Design review of an antibody Fv against an HD domain-containing protein from Sphingomonadales

Target sequence: MTLTDPPGAALLDEAILLAIDAHRGQADKAGAPYILHPLRLMLAQPDMERRIAAVLHDVVEDGGVEIAALRERFGDAIADAVSALSRREDEDYDAFISRCAADPIARDVKRADLADNLDLSRLPEPTERDHRRADKYRRALSLLDTARG

Starting Fv, with heavy chain (HC) and light chain (LC) each numbered sequentially: VH: EVQLQESGPSLVKPSQTLSLTCSVTGDSVSSRLRSWIRKFPGNKLEYMGYIDANGNTYYHPSLKSRISITRDTSKNQYYLQLNSVTTEDTATYYCASNPLLVWGAGTTVTVSS VL: DIVLTQSPATLSVTPGDSVSLSCRASQSIGISLHWYQQKSHESPRLLIKYTPFRLSGIPSRFSGSGSGTDFTLSINSVETEDFGMYFCQQSRQFPWTFGGGTKLEIK

Every structure and binding outcome described here came from computational prediction, not measurement.

1. LC Phe53→Leu, in CDR-L2, reduced predicted binding, and the starting design remained the parent. The phenylalanine had rested against Leu18, Ala69, Arg73 and Phe74, a largely nonpolar patch on the target's helices. The mutant could not be placed reliably, so its contacts were unknown, but leucine may have been too small to replace the ring.

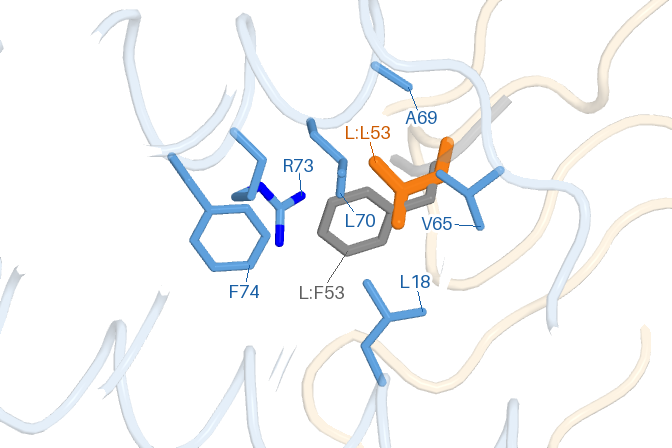
LC Phe53→Leu, with the old side chain in gray, the new one in orange, and target residues including Leu18, Arg73 and Phe74 in blue. Only one of the repeated predictions is pictured each time, with dashes for its possible hydrogen bonds; the text counts only contacts that most of the models share.

2. With LC Arg54→Glu, computed binding went down and the parent was kept. This CDR-L2 arginine had held target Glu66 through both a salt bridge and a backbone-to-backbone hydrogen bond. No dependable pose emerged for the mutant, though facing one carboxylate with another probably turned attraction into repulsion.

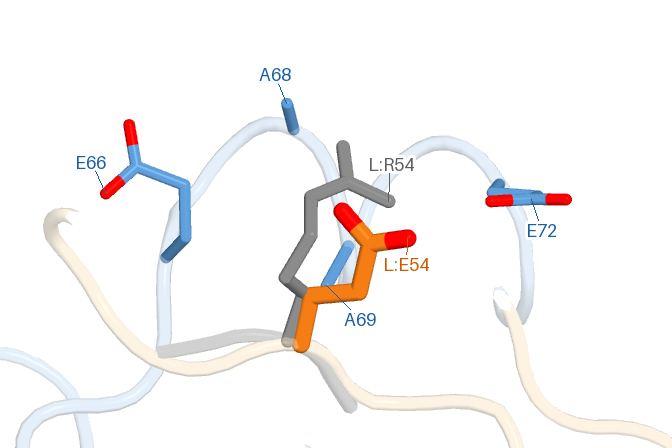
LC Arg54→Glu near target Glu66 and Glu72.

3. LC Phe53→Gln was less likely to bind, by the model, and was dropped. Its placement was also uncertain. With both a polar and an aliphatic replacement faring worse, the patch around target Leu18 and Phe74 appeared to prefer a broad aromatic surface.

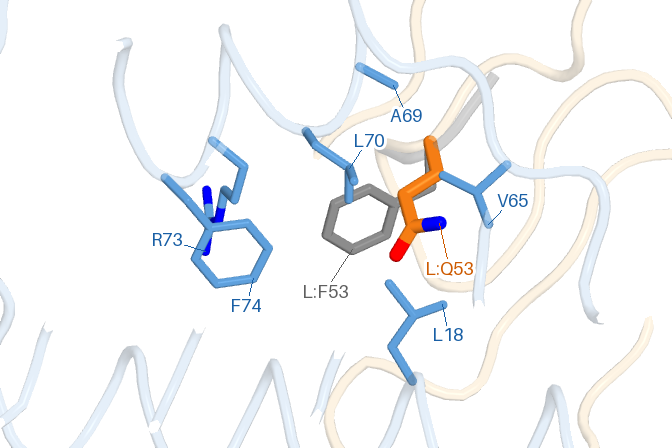
LC Phe53→Gln, laid onto the parent's pose, near target Leu18, Arg73 and Phe74.

4. LC Ser91→Lys, in CDR-L3, greatly improved predicted binding and became the parent. Serine had made no lasting target contact, whereas the longer, positive lysine formed a salt bridge with target Asp21. That pairing apparently outweighed the cost of approaching the like charge of target Arg24.

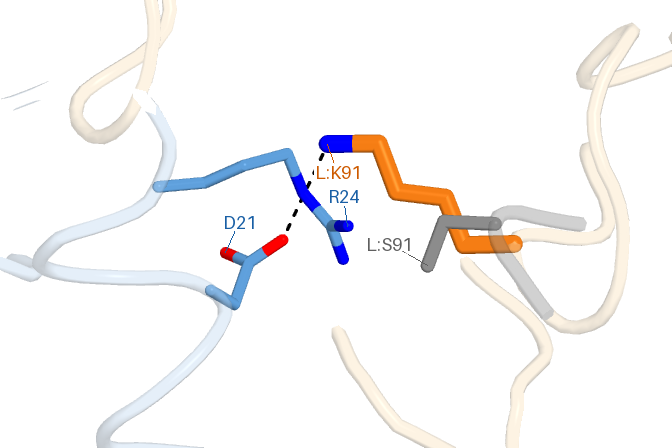
LC Ser91→Lys beside target Asp21 and Arg24.

5. Computed binding went up with LC Pro52→Phe, which was carried forward. The CDR-L2 proline had only grazed target Ala69 and Arg73, while phenylalanine packed against Arg73. An aromatic ring suits arginine's long stem and flat charged end, and the added contact likely explained the gain.

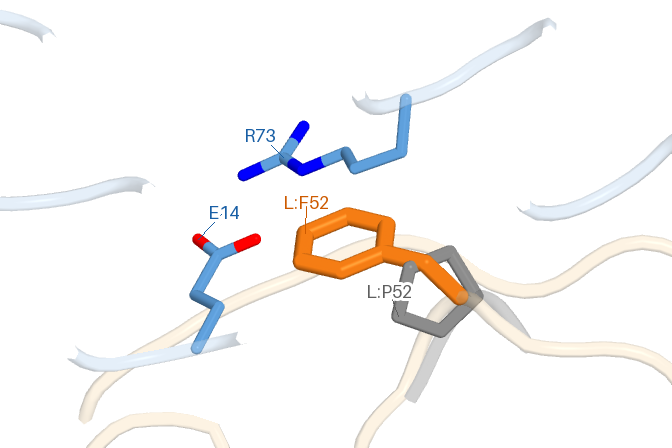
LC Pro52→Phe with target Glu14 and Arg73.

6. HC Ser31→Lys + LC Gly30→Glu + LC Tyr50→Thr + LC Ser56→Arg improved predicted binding, giving a new parent. In CDR-L2, LC Arg56 kept the backbone-to-backbone hydrogen bond with target Gly64, traded a second bond there for one to the Val60 backbone, and packed against Gly64. The smaller LC Thr50 still met target Leu17 and Leu18 but no longer Asp21, and LC Phe52 gained contact with target Glu14. HC Lys31 and LC Glu30 only brushed the target. No single replacement could be credited.

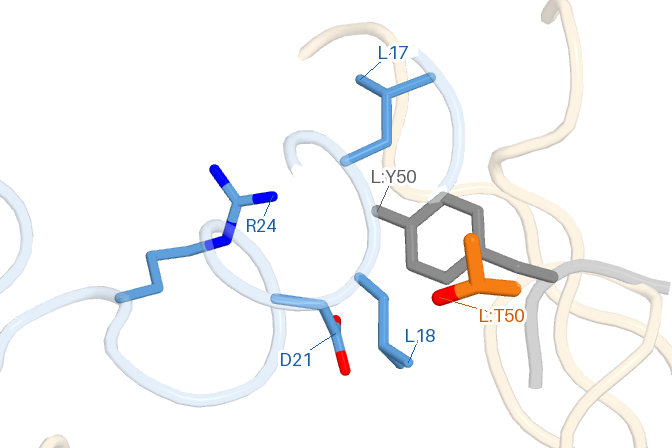
LC Tyr50→Thr near target Leu17, Leu18, Asp21 and Arg24.

7. LC Ile31→Asp, in CDR-L1, lowered computed binding and was not retained. Isoleucine had packed against target Glu14 and Leu17. Aspartate gave up that packing and brought a negative charge close to Glu14, and both changes plausibly contributed.

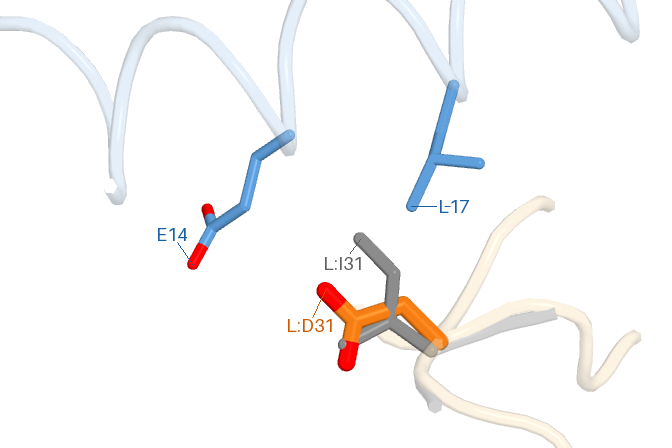
LC Ile31→Asp facing target Glu14 and Leu17.

8. HC Ala53→Ser + LC Glu30→Tyr + LC Ile31→Pro + LC Lys49→Tyr was much less likely to bind, by the model, so the parent stood. New hydrogen bonds joined HC Ser53 to the target's Gly25 and Ala27 backbone, LC Tyr30 to target Glu14, and LC Tyr49 to the target's Ala22 backbone. However, target Asp21 lost its salt bridges to both framework LC Lys49 and LC Lys91. LC Pro31 and LC Phe52 also no longer packed on target Glu14. The added hydrogen bonds seemed a poor exchange, although no replacement was isolated.

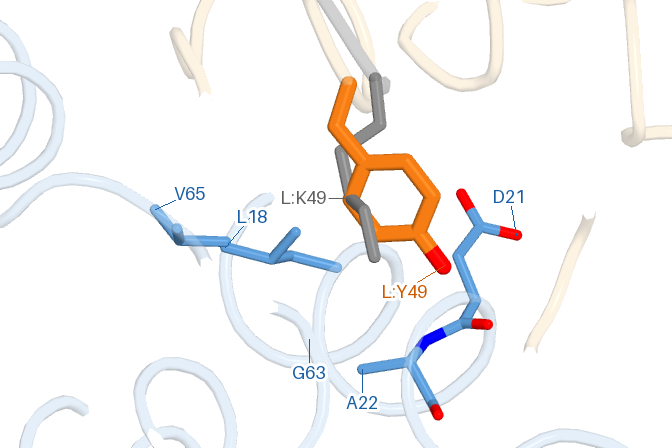
LC Lys49→Tyr among target Leu18, Asp21, Ala22, Gly63 and Val65.

9. Predicted binding was essentially unchanged by HC Lys31→Gln, and lysine stayed. Both side chains at this CDR-H1 position merely skimmed target Gln26, suggesting that the charge here mattered little.

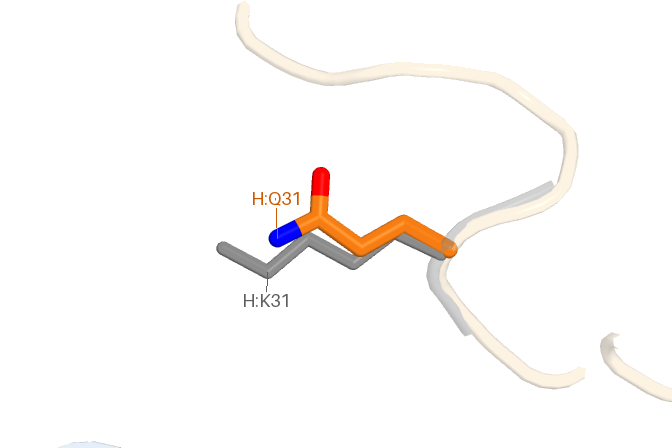
HC Lys31→Gln, with no target residue close enough to be drawn.

10. HC Lys31→Ser + LC Thr50→Tyr + LC Arg56→Ser + LC Lys91→Ser sent computed binding sharply down and was discarded. All four restored starting residues. LC Tyr50 regained contact with target Asp21, but LC Ser91 could not bridge to it, and LC Ser56 lacked the bond to target Val60. The drop agreed with the value of LC Lys91 seen in mutant 4, though the other reversions may have shared in it.

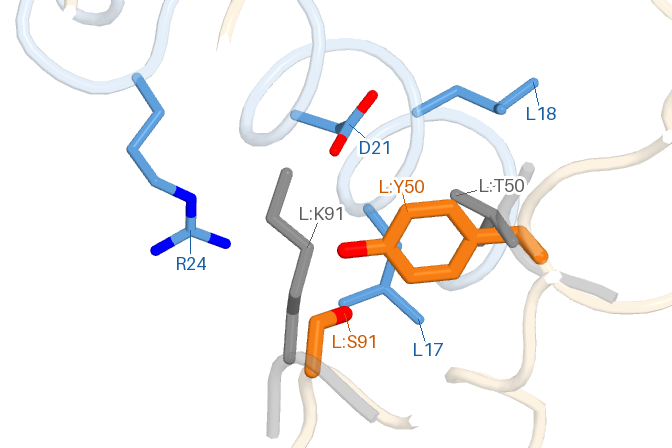
LC Thr50→Tyr + LC Lys91→Ser near target Leu17, Leu18, Asp21 and Arg24.

11. HC Arg32→Leu, in CDR-H1, left predicted binding about the same, and the parent was retained. Arginine had packed against target Asp62 and hydrogen-bonded to its backbone, whereas leucine leaned on target Gln26. Either one contact compensated for the other or neither contributed much.

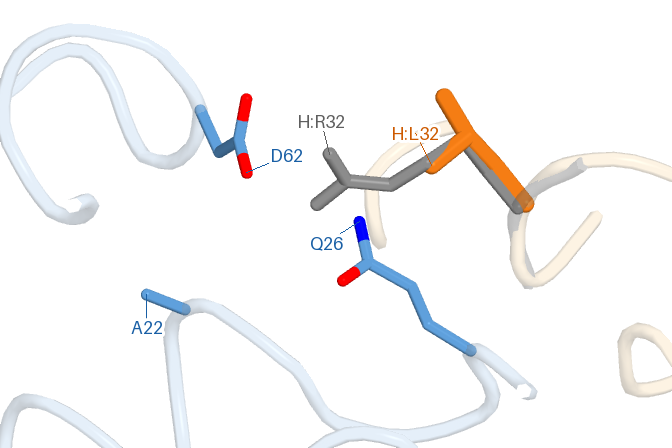
HC Arg32→Leu with target Ala22, Gln26 and Asp62.

12. For HC Arg32→Leu + HC Pro99→Phe + LC Ile31→Leu + LC Leu55→Ser, predicted binding was greatly reduced and the parent stayed. In CDR-H3, HC Phe99 packed on target Asp21 and Arg24, where proline had met Gly63. LC Ser55 gave up close packing on target Gly64, and LC Arg54 lost its salt bridge to target Glu66. LC Leu31 kept isoleucine's contacts, while HC Leu32, tolerated alone, now had no steady partner. The bulky ring or the shortened LC side chain may have unsettled the fit.

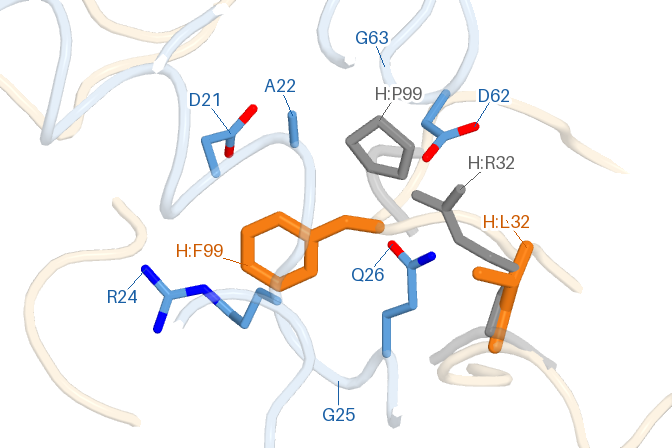
HC Pro99→Phe + HC Arg32→Leu near target Asp21, Arg24, Gln26, Asp62 and Gly63.

13. HC Arg32→Lys + HC Leu33→Glu + LC Phe52→Gly + LC Leu55→Ile was far less likely to bind, by the model, and was set aside. HC Lys32 formed a salt bridge with target Asp62, and LC Ile55 still covered target Gly64. But HC Glu33 withdrew from close contact with target Arg24 and Gly25, and LC Gly52 offered nothing to target Glu14 or Arg73. LC Thr50 also lost target Leu17, and LC Arg54 its bridge to target Glu72. Lost packing was a plausible cause, though it could not be assigned to one replacement.

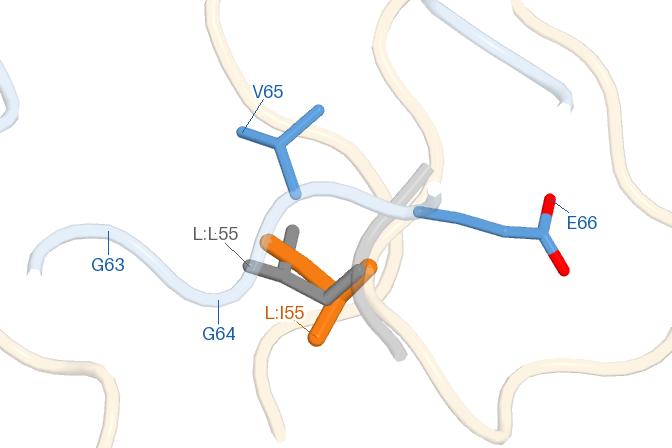
LC Leu55→Ile beside target Gly63, Gly64, Val65 and Glu66.

14. Computed binding fell steeply with HC Leu33→Arg, leaving the parent in place. The CDR-H1 leucine had packed against the target loop at Arg24 and Gly25. Arginine replaced this with a hydrogen bond to the Arg24 backbone, while LC Thr50 and LC Phe52 lost target Leu17 and Glu14, respectively. Since mutant 13, with the opposite charge here, also fared poorly, the site probably needed nonpolar packing.

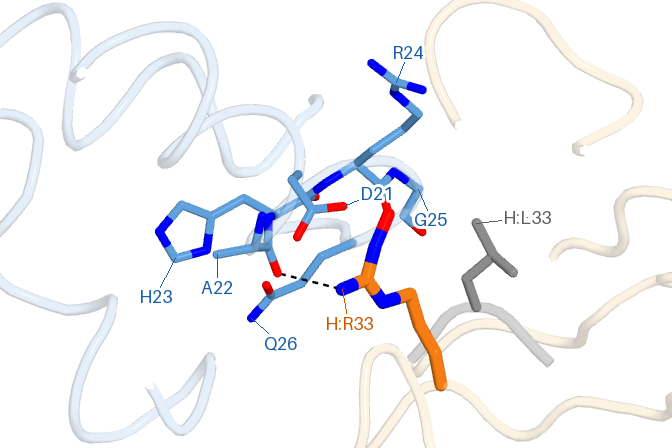
HC Leu33→Arg against the target segment from Asp21 to Gln26.

15. LC Leu55→Met made no clear difference to predicted binding and was not adopted. Methionine lay against target Gly64 as leucine had. Glycine leaves the backbone exposed, and either nonpolar side chain apparently covered it adequately.

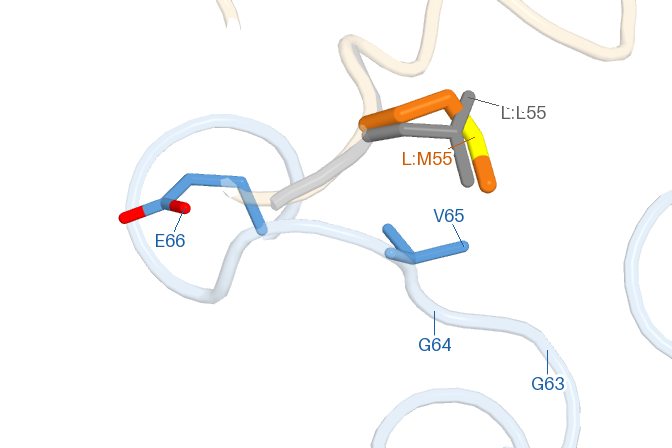
LC Leu55→Met beside the target loop from Gly63 to Glu66.

16. LC Ile31→Thr + LC Thr50→Ile + LC Phe53→Val + LC Leu55→Arg reduced predicted binding and did not replace the parent. LC Val53 touched target Leu18 and Val65 but lost the ring's contacts with Leu70, Arg73 and Phe74. LC Thr31 and LC Arg55 made only glancing contact, while LC Ile50 preserved packing on target Leu17 and Leu18. The result fitted the earlier losses at LC positions 31 and 53 without separating their effects.

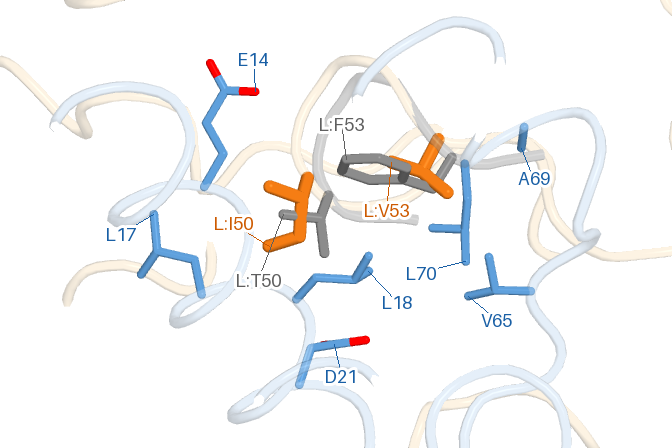
LC Phe53→Val + LC Thr50→Ile near target Leu17, Leu18, Val65 and Leu70.

The best design was mutant 6, which carried HC Ser31→Lys + LC Gly30→Glu + LC Tyr50→Thr + LC Pro52→Phe + LC Ser56→Arg + LC Ser91→Lys. Its interface was modelled with confidence, and its predicted binding was greatly improved over the start.

Final sequence: VH: EVQLQESGPSLVKPSQTLSLTCSVTGDSVSKRLRSWIRKFPGNKLEYMGYIDANGNTYYHPSLKSRISITRDTSKNQYYLQLNSVTTEDTATYYCASNPLLVWGAGTTVTVSS VL: DIVLTQSPATLSVTPGDSVSLSCRASQSIEISLHWYQQKSHESPRLLIKTTFFRLRGIPSRFSGSGSGTDFTLSINSVETEDFGMYFCQQKRQFPWTFGGGTKLEIK

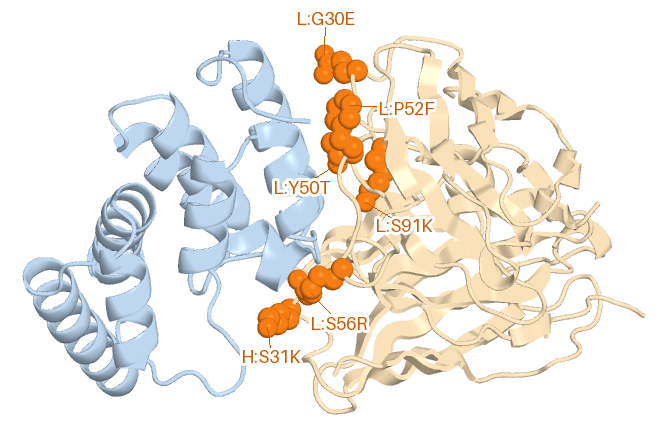
The whole final complex, with the target in pale blue, the binder in pale orange, and side chains that differ from the start as orange spheres.

The predictions favored positive side chains facing the target's acidic residues: LC Lys91 at Asp21, alongside LC Lys49 (never replaced alone), and LC Arg54 at Glu66 and Glu72. They favored aromatic rings at LC positions 52 and 53, against target Arg73 and the Leu18, Leu70 and Phe74 patch. Nonpolar side chains suited HC position 33 at target Arg24 and Gly25, LC position 31 at target Glu14 and Leu17, and LC position 55 at target Gly64. LC Thr50 and LC Arg56 were supported only in combination, while HC positions 31 and 32 tolerated the single replacements tried. The predictions argued against acidic residues facing target Glu14 or Glu66, a charge at HC position 33, and removing either aromatic ring, and extra hydrogen bonds did not make up for lost packing or salt bridges.